Mutations in a minibinder against a CDC20/Fizzy WD40 protein

The target was a CDC20/Fizzy WD40 domain-containing protein from Pentapetalae.

Target sequence: MDSQIVNNDVRVRSHIVETYSGHHQEVCGLKWSASGQQLASGGNDNLLHIWDRSVASSNSPTQWLHRLEDHTAAVKALAWCPFQGNLLASGGGGGDRCIKFWNTHTGACLNSIDTGSQVCALLWNKNERELLSSHGFTQNQLTLWKYPSMVKMAELTGHTSRVLFLAQSPDGCTVASAAGDETLRFWNVFGTPEIAKPAPKANPEPFAHLNRIR

Starting binder sequence: QSEAFREYVRRKIERLIQRKKEEREANGEVDPGGGLVLAVVTLADLKQEFNEEELVMLKRILQ

A model of the two together, with the target as the first chain:
Amino acid sequence: MDSQIVNNDVRVRSHIVETYSGHHQEVCGLKWSASGQQLASGGNDNLLHIWDRSVASSNSPTQWLHRLEDHTAAVKALAWCPFQGNLLASGGGGGDRCIKFWNTHTGACLNSIDTGSQVCALLWNKNERELLSSHGFTQNQLTLWKYPSMVKMAELTGHTSRVLFLAQSPDGCTVASAAGDETLRFWNVFGTPEIAKPAPKANPEPFAHLNRIR
Amino acid sequence: QSEAFREYVRRKIERLIQRKKEEREANGEVDPGGGLVLAVVTLADLKQEFNEEELVMLKRILQ
Repeated sequence: MDSQIVNNDVRVRSHIVETYSGHHQEVCGLKWSASGQQLASGGNDNLLHIWDRSVASSNSPTQWLHRLEDHTAAVKALAWCPFQGNLLASGGGGGDRCIKFWNTHTGACLNSIDTGSQVCALLWNKNERELLSSHGFTQNQLTLWKYPSMVKMAELTGHTSRVLFLAQSPDGCTVASAAGDETLRFWNVFGTPEIAKPAPKANPEPFAHLNRIR
Repeated sequence: QSEAFREYVRRKIERLIQRKKEEREANGEVDPGGGLVLAVVTLADLKQEFNEEELVMLKRILQ
């Protein structure tokens, strides 16, 4: 019964997924694909699972499509690419520090980039082929990457503790970051290139675009 | 939670962001984010502006 609860809980809480998969470490990352057909879960056991509803309806009771073991630390950061199907980005904790890209249909690791610090969160730009990562020790920075080249476009500092959560406005232009320093920071990182002058070009309606998709 | 309550909390955070942005500009503060930072909101700011129910809703909006 516990192994089949995943079908009854589309947004499975960490302890339920942990029990269902037979893993005994906490699930720390959980993200549905935009279609709702696939679920990605990352754990403190360094594992990344891909779940697919089409496989769950087969003759097999196994609930995961892929069990991906490449990360060497906890996998909390997960982000489904909005412009390329079956593409998932994952980020590893302090002992790993890598961003990895996956074809979730085949389970293939497409690329792995050592960022030099733990990857706490990932967020794809909705409007450009860019990925934003957030980090912890030493700089507690956000890093903007060009995809697929993974050229570093910018580093955004200011937080004094690990940047644990990222959120994007519905129009894709504003990013909110939340860190262990007990602050939220709001960034105009996706709306303009790193050479932008956001303070002088006051958006006439800067908050008209804060339409969350929850 | 109703859609009206969600919209109320959304507008409330938008007003707080704007106020913090204006305060930063008025004080001449330079943020190490290189001009890309719109606003910095502390936990104390949130507790002052939002009650517990509103904070729960705000978490949902930001996630």

Every structure and binding outcome here was predicted by computation, and none was measured.

Step 1. The binder mutation I to Q at position 61 was judged inconsequential for predicted binding. Neither side chain at this helix 3 position kept contact with the target, so trading a hydrocarbon for an amide apparently cost nothing. The starting design remained the current lead.

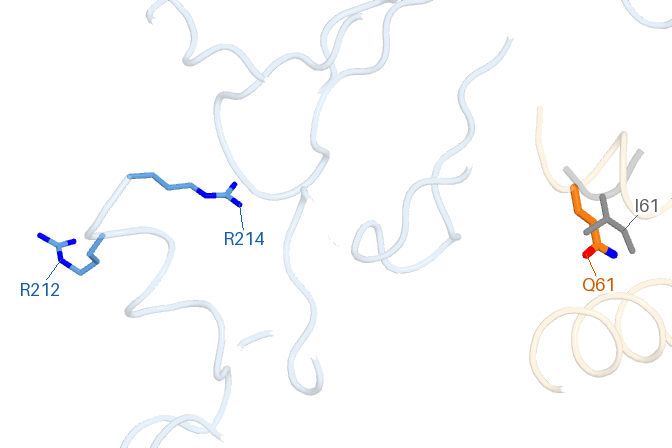
I to Q at position 61, with the old side chain in gray, the new one in orange, and target residues R212 and R214 in blue. These views use one predicted model apiece and draw its polar contacts as dashes; the discussion ignores those that don't recur across predictions.

Step 2. With I to Y at position 61, the modelled grip on the target neither tightened nor loosened. The binder shifted its pose, but even the large aromatic ring found no lasting partner, and I61 stayed.

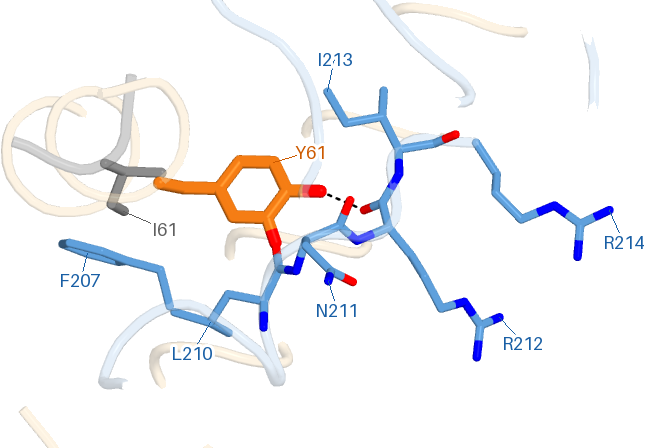
I to Y at position 61, with target residues F207 and L210 through R214.

Step 3. Q to K at position 18 likely left complex formation unaffected. This helix 1 residue had no stable target contact before or after, so the added positive charge presumably had nothing to pair with.

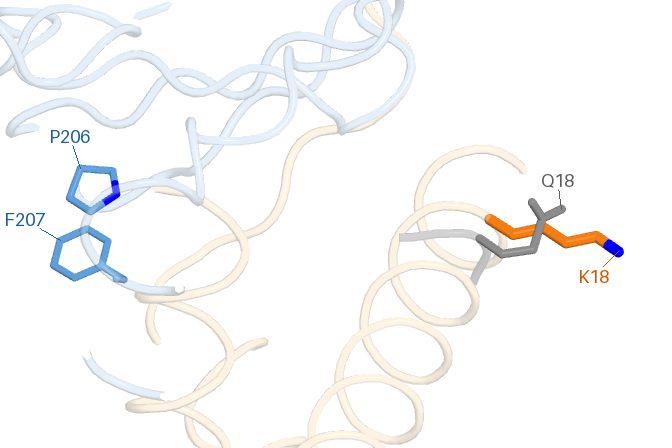
Q to K at position 18, with target residues P206 and F207.

Step 4. The variant with V to D at position 40 was predicted to bind worse and was dropped. V40, in the binder's strand, had rested against target T183 and R185, whereas the aspartate variant could not be placed reliably. An acid near arginine can look attractive, but this site probably needed nonpolar contact with the threonine methyl and the arginine's carbon chain. Aspartate is also a poor strand former.

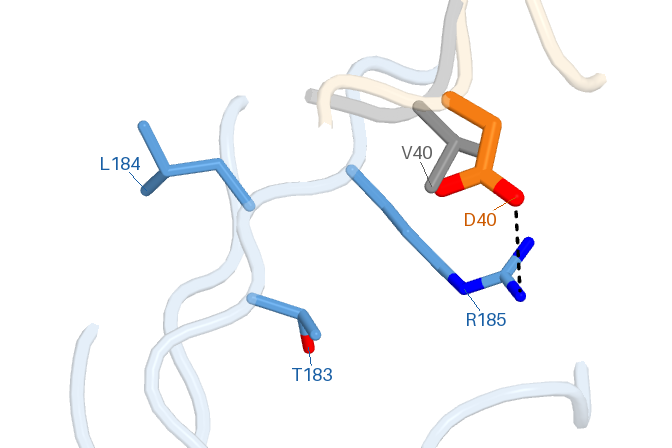
V to D at position 40, with target residues T183, L184 and R185.

Step 5. E to M at position 14 was flagged as probably indistinguishable from the current lead. The pose moved, yet methionine, like glutamate, formed no persistent target contact from this part of helix 1.

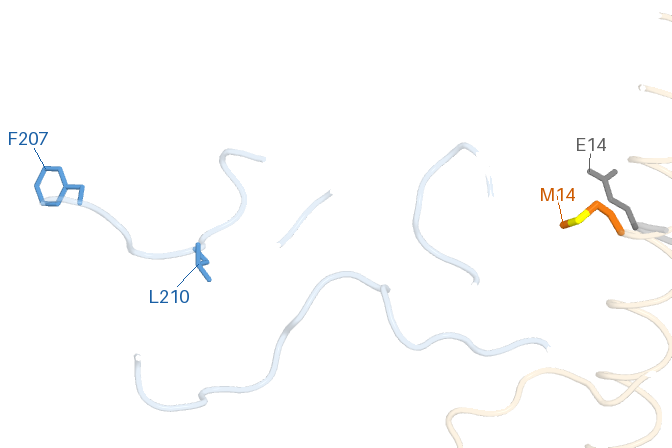
E to M at position 14, with target residues F207 and L210.

Step 6. For P to D at position 32, the computed verdict was neutral. The loop proline had only grazed target T157 and G158, while the aspartate gained a backbone hydrogen bond to T157. That bond may have been offset by greater loop flexibility, and P32 was retained.

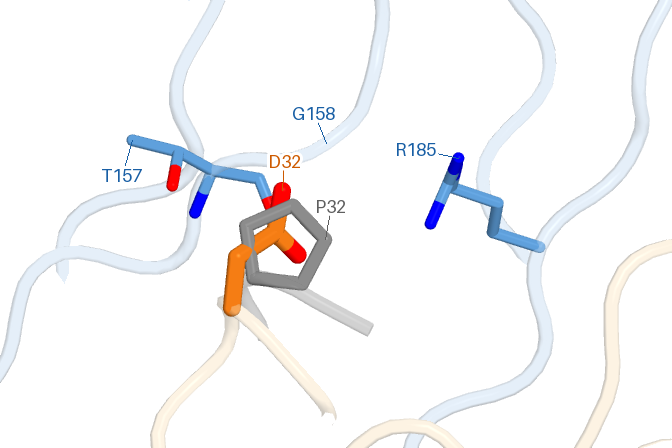
P to D at position 32, with target residues T157, G158 and R185.

Step 7. After R to A at position 6, the binder's predicted hold was about the same. Neither residue engaged the target consistently from helix 1, which suggested that the long, charged side chain contributed little to the interface.

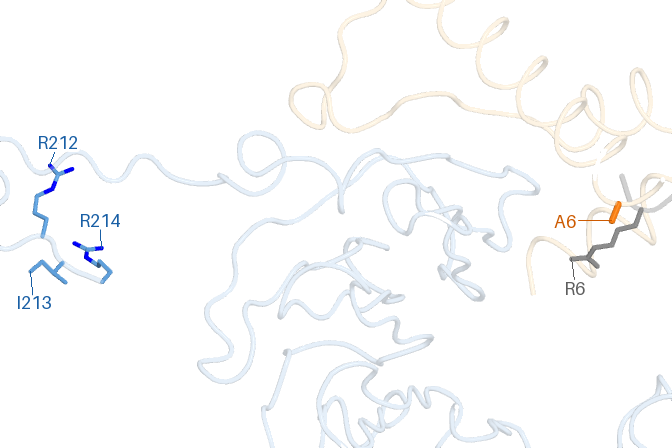
R to A at position 6, with target residues R212, I213 and R214.

Step 8. V to L at position 37 was predicted to favor complex formation by a large margin. In the loop just before the binder's strand, valine had leaned on target W187. Leucine kept that contact and also reached target R185. Its extra carbon plausibly let it span the indole ring and the nonpolar stem of the arginine, neighbors on one face of a target strand. This variant became the current lead.

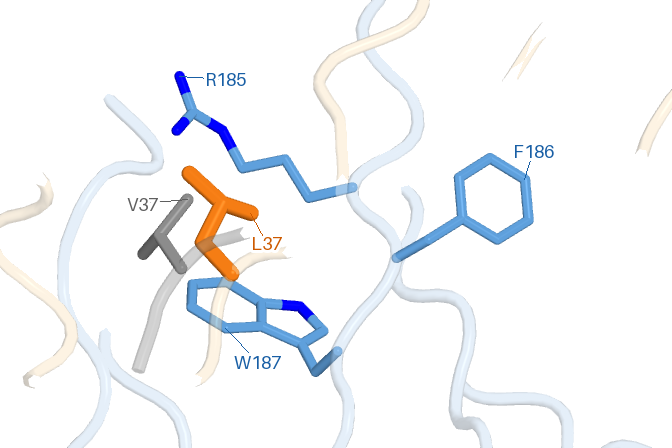
V to L at position 37, with target residues R185, F186 and W187.

Step 9. As for A to M at position 39, the variant was expected to bind far worse than the current lead. A39 had joined the binder's strand to target F186 through backbone hydrogen bonding, and with methionine no dependable binding arrangement emerged. Methionine has the same backbone groups, so its bulk was the likelier problem, perhaps keeping the strands apart. A39 stayed.

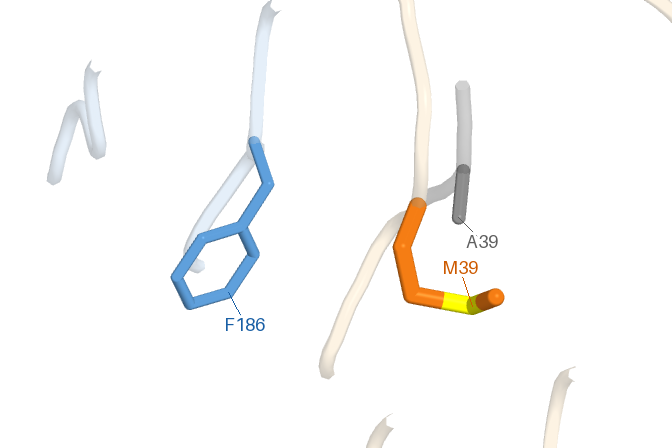
A to M at position 39, with target residue F186.

Step 10. L to Y at position 37 came out looser than the current lead in the prediction. Tyrosine still lay against target R185 and W187 and added a hydrogen bond to R185, but the pose shifted. The rigid ring may have fitted less comfortably than leucine, outweighing the new bond. L37 was kept.

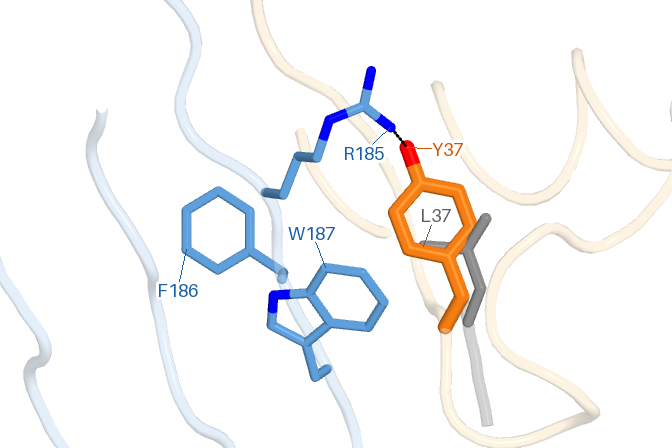
L to Y at position 37, with target residues R185, F186 and W187.

Step 11. Q to L at position 18 was rated as making no real difference to predicted binding. Leucine established no regular contact with the target, just as glutamine and lysine had not, so the lead was unchanged.

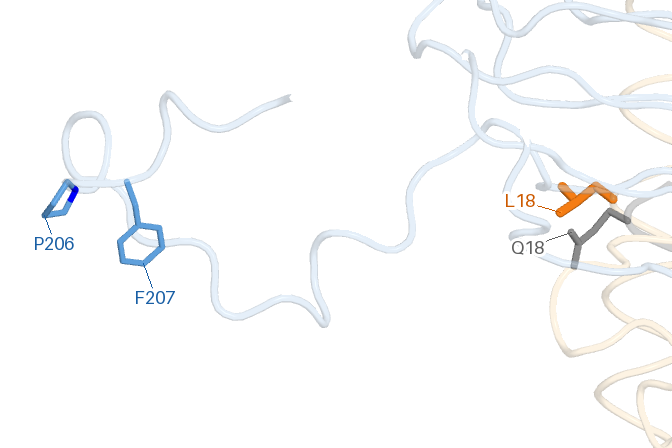
Q to L at position 18, with target residues P206 and F207.

Step 12. With L to K at position 36, the computed grip held level. This loop residue lost its contact with target V189 but kept its packing against L156 and its backbone pairing with N188. Lysine's methylene groups probably stood in for much of leucine's surface. The mutation was not carried forward.

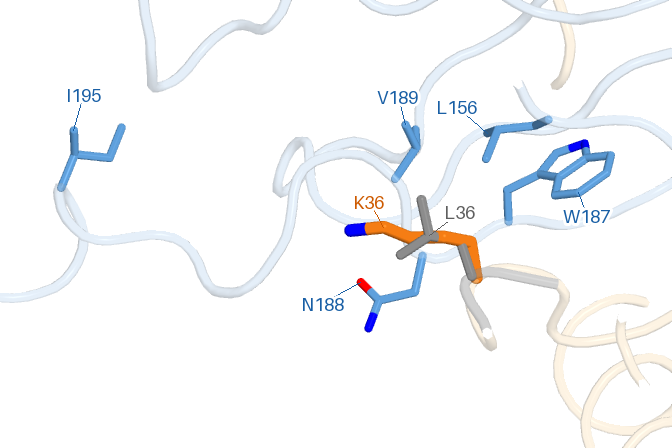
L to K at position 36, with target residues including L156, N188 and V189.

Step 13. G to N at position 33 favored complex formation, according to the prediction. In the current lead, this loop glycine had only brushed target L156. In a shifted pose, asparagine settled against target L156 and W187 and hydrogen bonded to the backbone of T157. Its short amide side chain seemed suited to a spot where nonpolar surface bordered an available backbone group. This variant, which also carried L37, became the current lead.

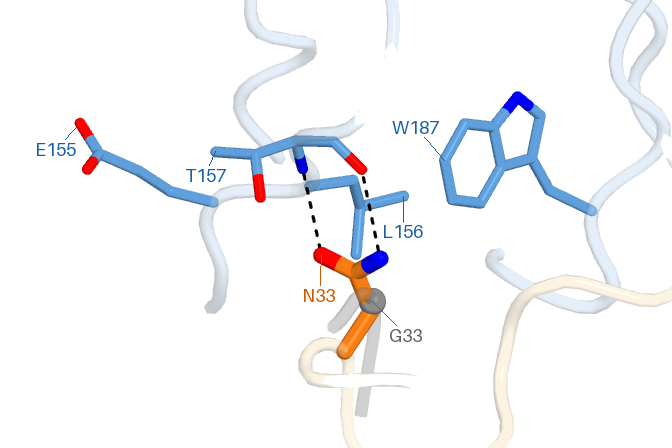
G to N at position 33, with the old binder laid onto the new pose and target residues E155, L156, T157 and W187.

Step 14. E to L at position 3 was marked as probably equivalent to the current lead and was set aside. At the beginning of helix 1, neither the acidic nor the hydrophobic side chain maintained contact with the target.

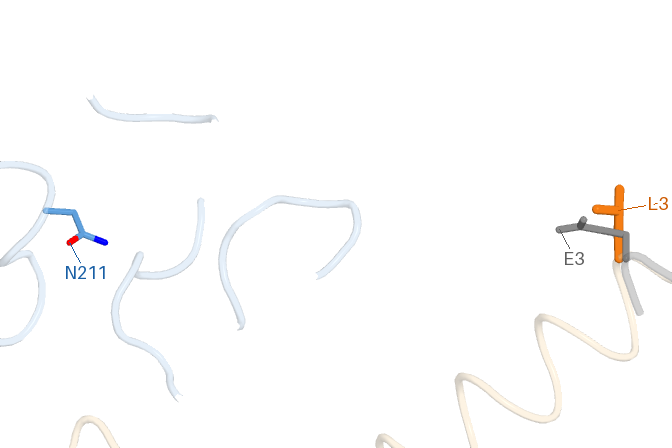
E to L at position 3, with target residue N211.

Step 15. For I to A at position 17, the computed verdict was beneficial. Both residues touched target F186 from helix 1, but with alanine the pose shifted, and binder I13 gained packing against target L184, as did binder A39 against F186. The smaller side chain may have let the helix and strand sit more snugly around the phenyl ring. The mutation was kept.

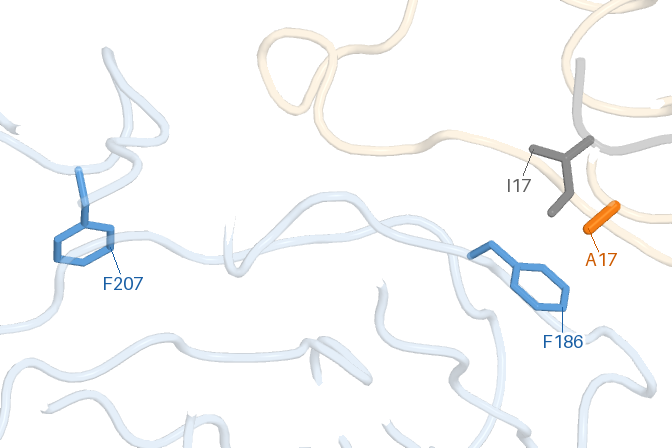
I to A at position 17, with target residues F186 and F207.

The best design overall combined V to L at position 37, G to N at position 33 and I to A at position 17. It was predicted to bind far better than the start, and its interface was modelled with confidence.

Final binder sequence: QSEAFREYVRRKIERLAQRKKEEREANGEVDPNGGLLLAVVTLADLKQEFNEEELVMLKRILQ

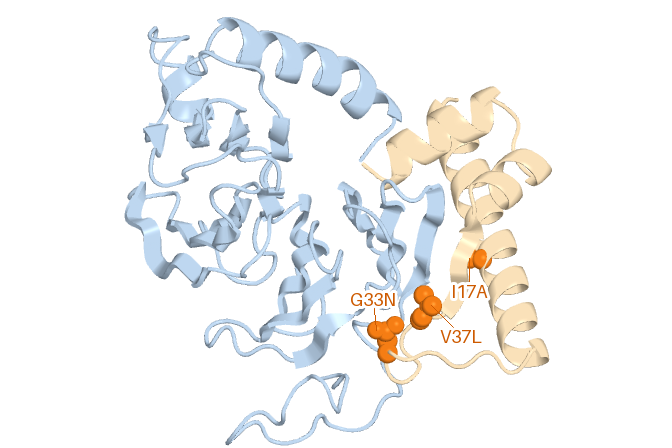
The final complex, with the target in pale blue, the binder in pale orange, and the side chains that differ from the start as orange spheres.

Against this target, the predictions favored a binder that paired its backbone with the stretch from E182 to N188. Binder L36 bonded to target N188, L38 and A39 to F186, V41 to L184, and L43 to E182. The side chains along this segment were nonpolar, and their size appeared to matter. Leucine beat both valine and tyrosine at position 37, across target R185 and W187. Small alanine was preferred at 39, and valine at 40 against target T183 and R185, while position 36 accepted either leucine or lysine.

Around that segment, the predictions favored asparagine at position 33, able both to pack and to bond with the target's T157 backbone, and a small residue at 17 against target F186. Binder I13 and L62 supplied hydrophobic cover for target L184, although neither was varied. The changes to avoid were bulk at 39, an acid at 40 and a large aromatic ring at 37. An added hydrogen bond did not by itself ensure a predicted gain, and the mutations tried at positions 3, 6, 14, 18 and 61, which lacked lasting target contacts, made little difference.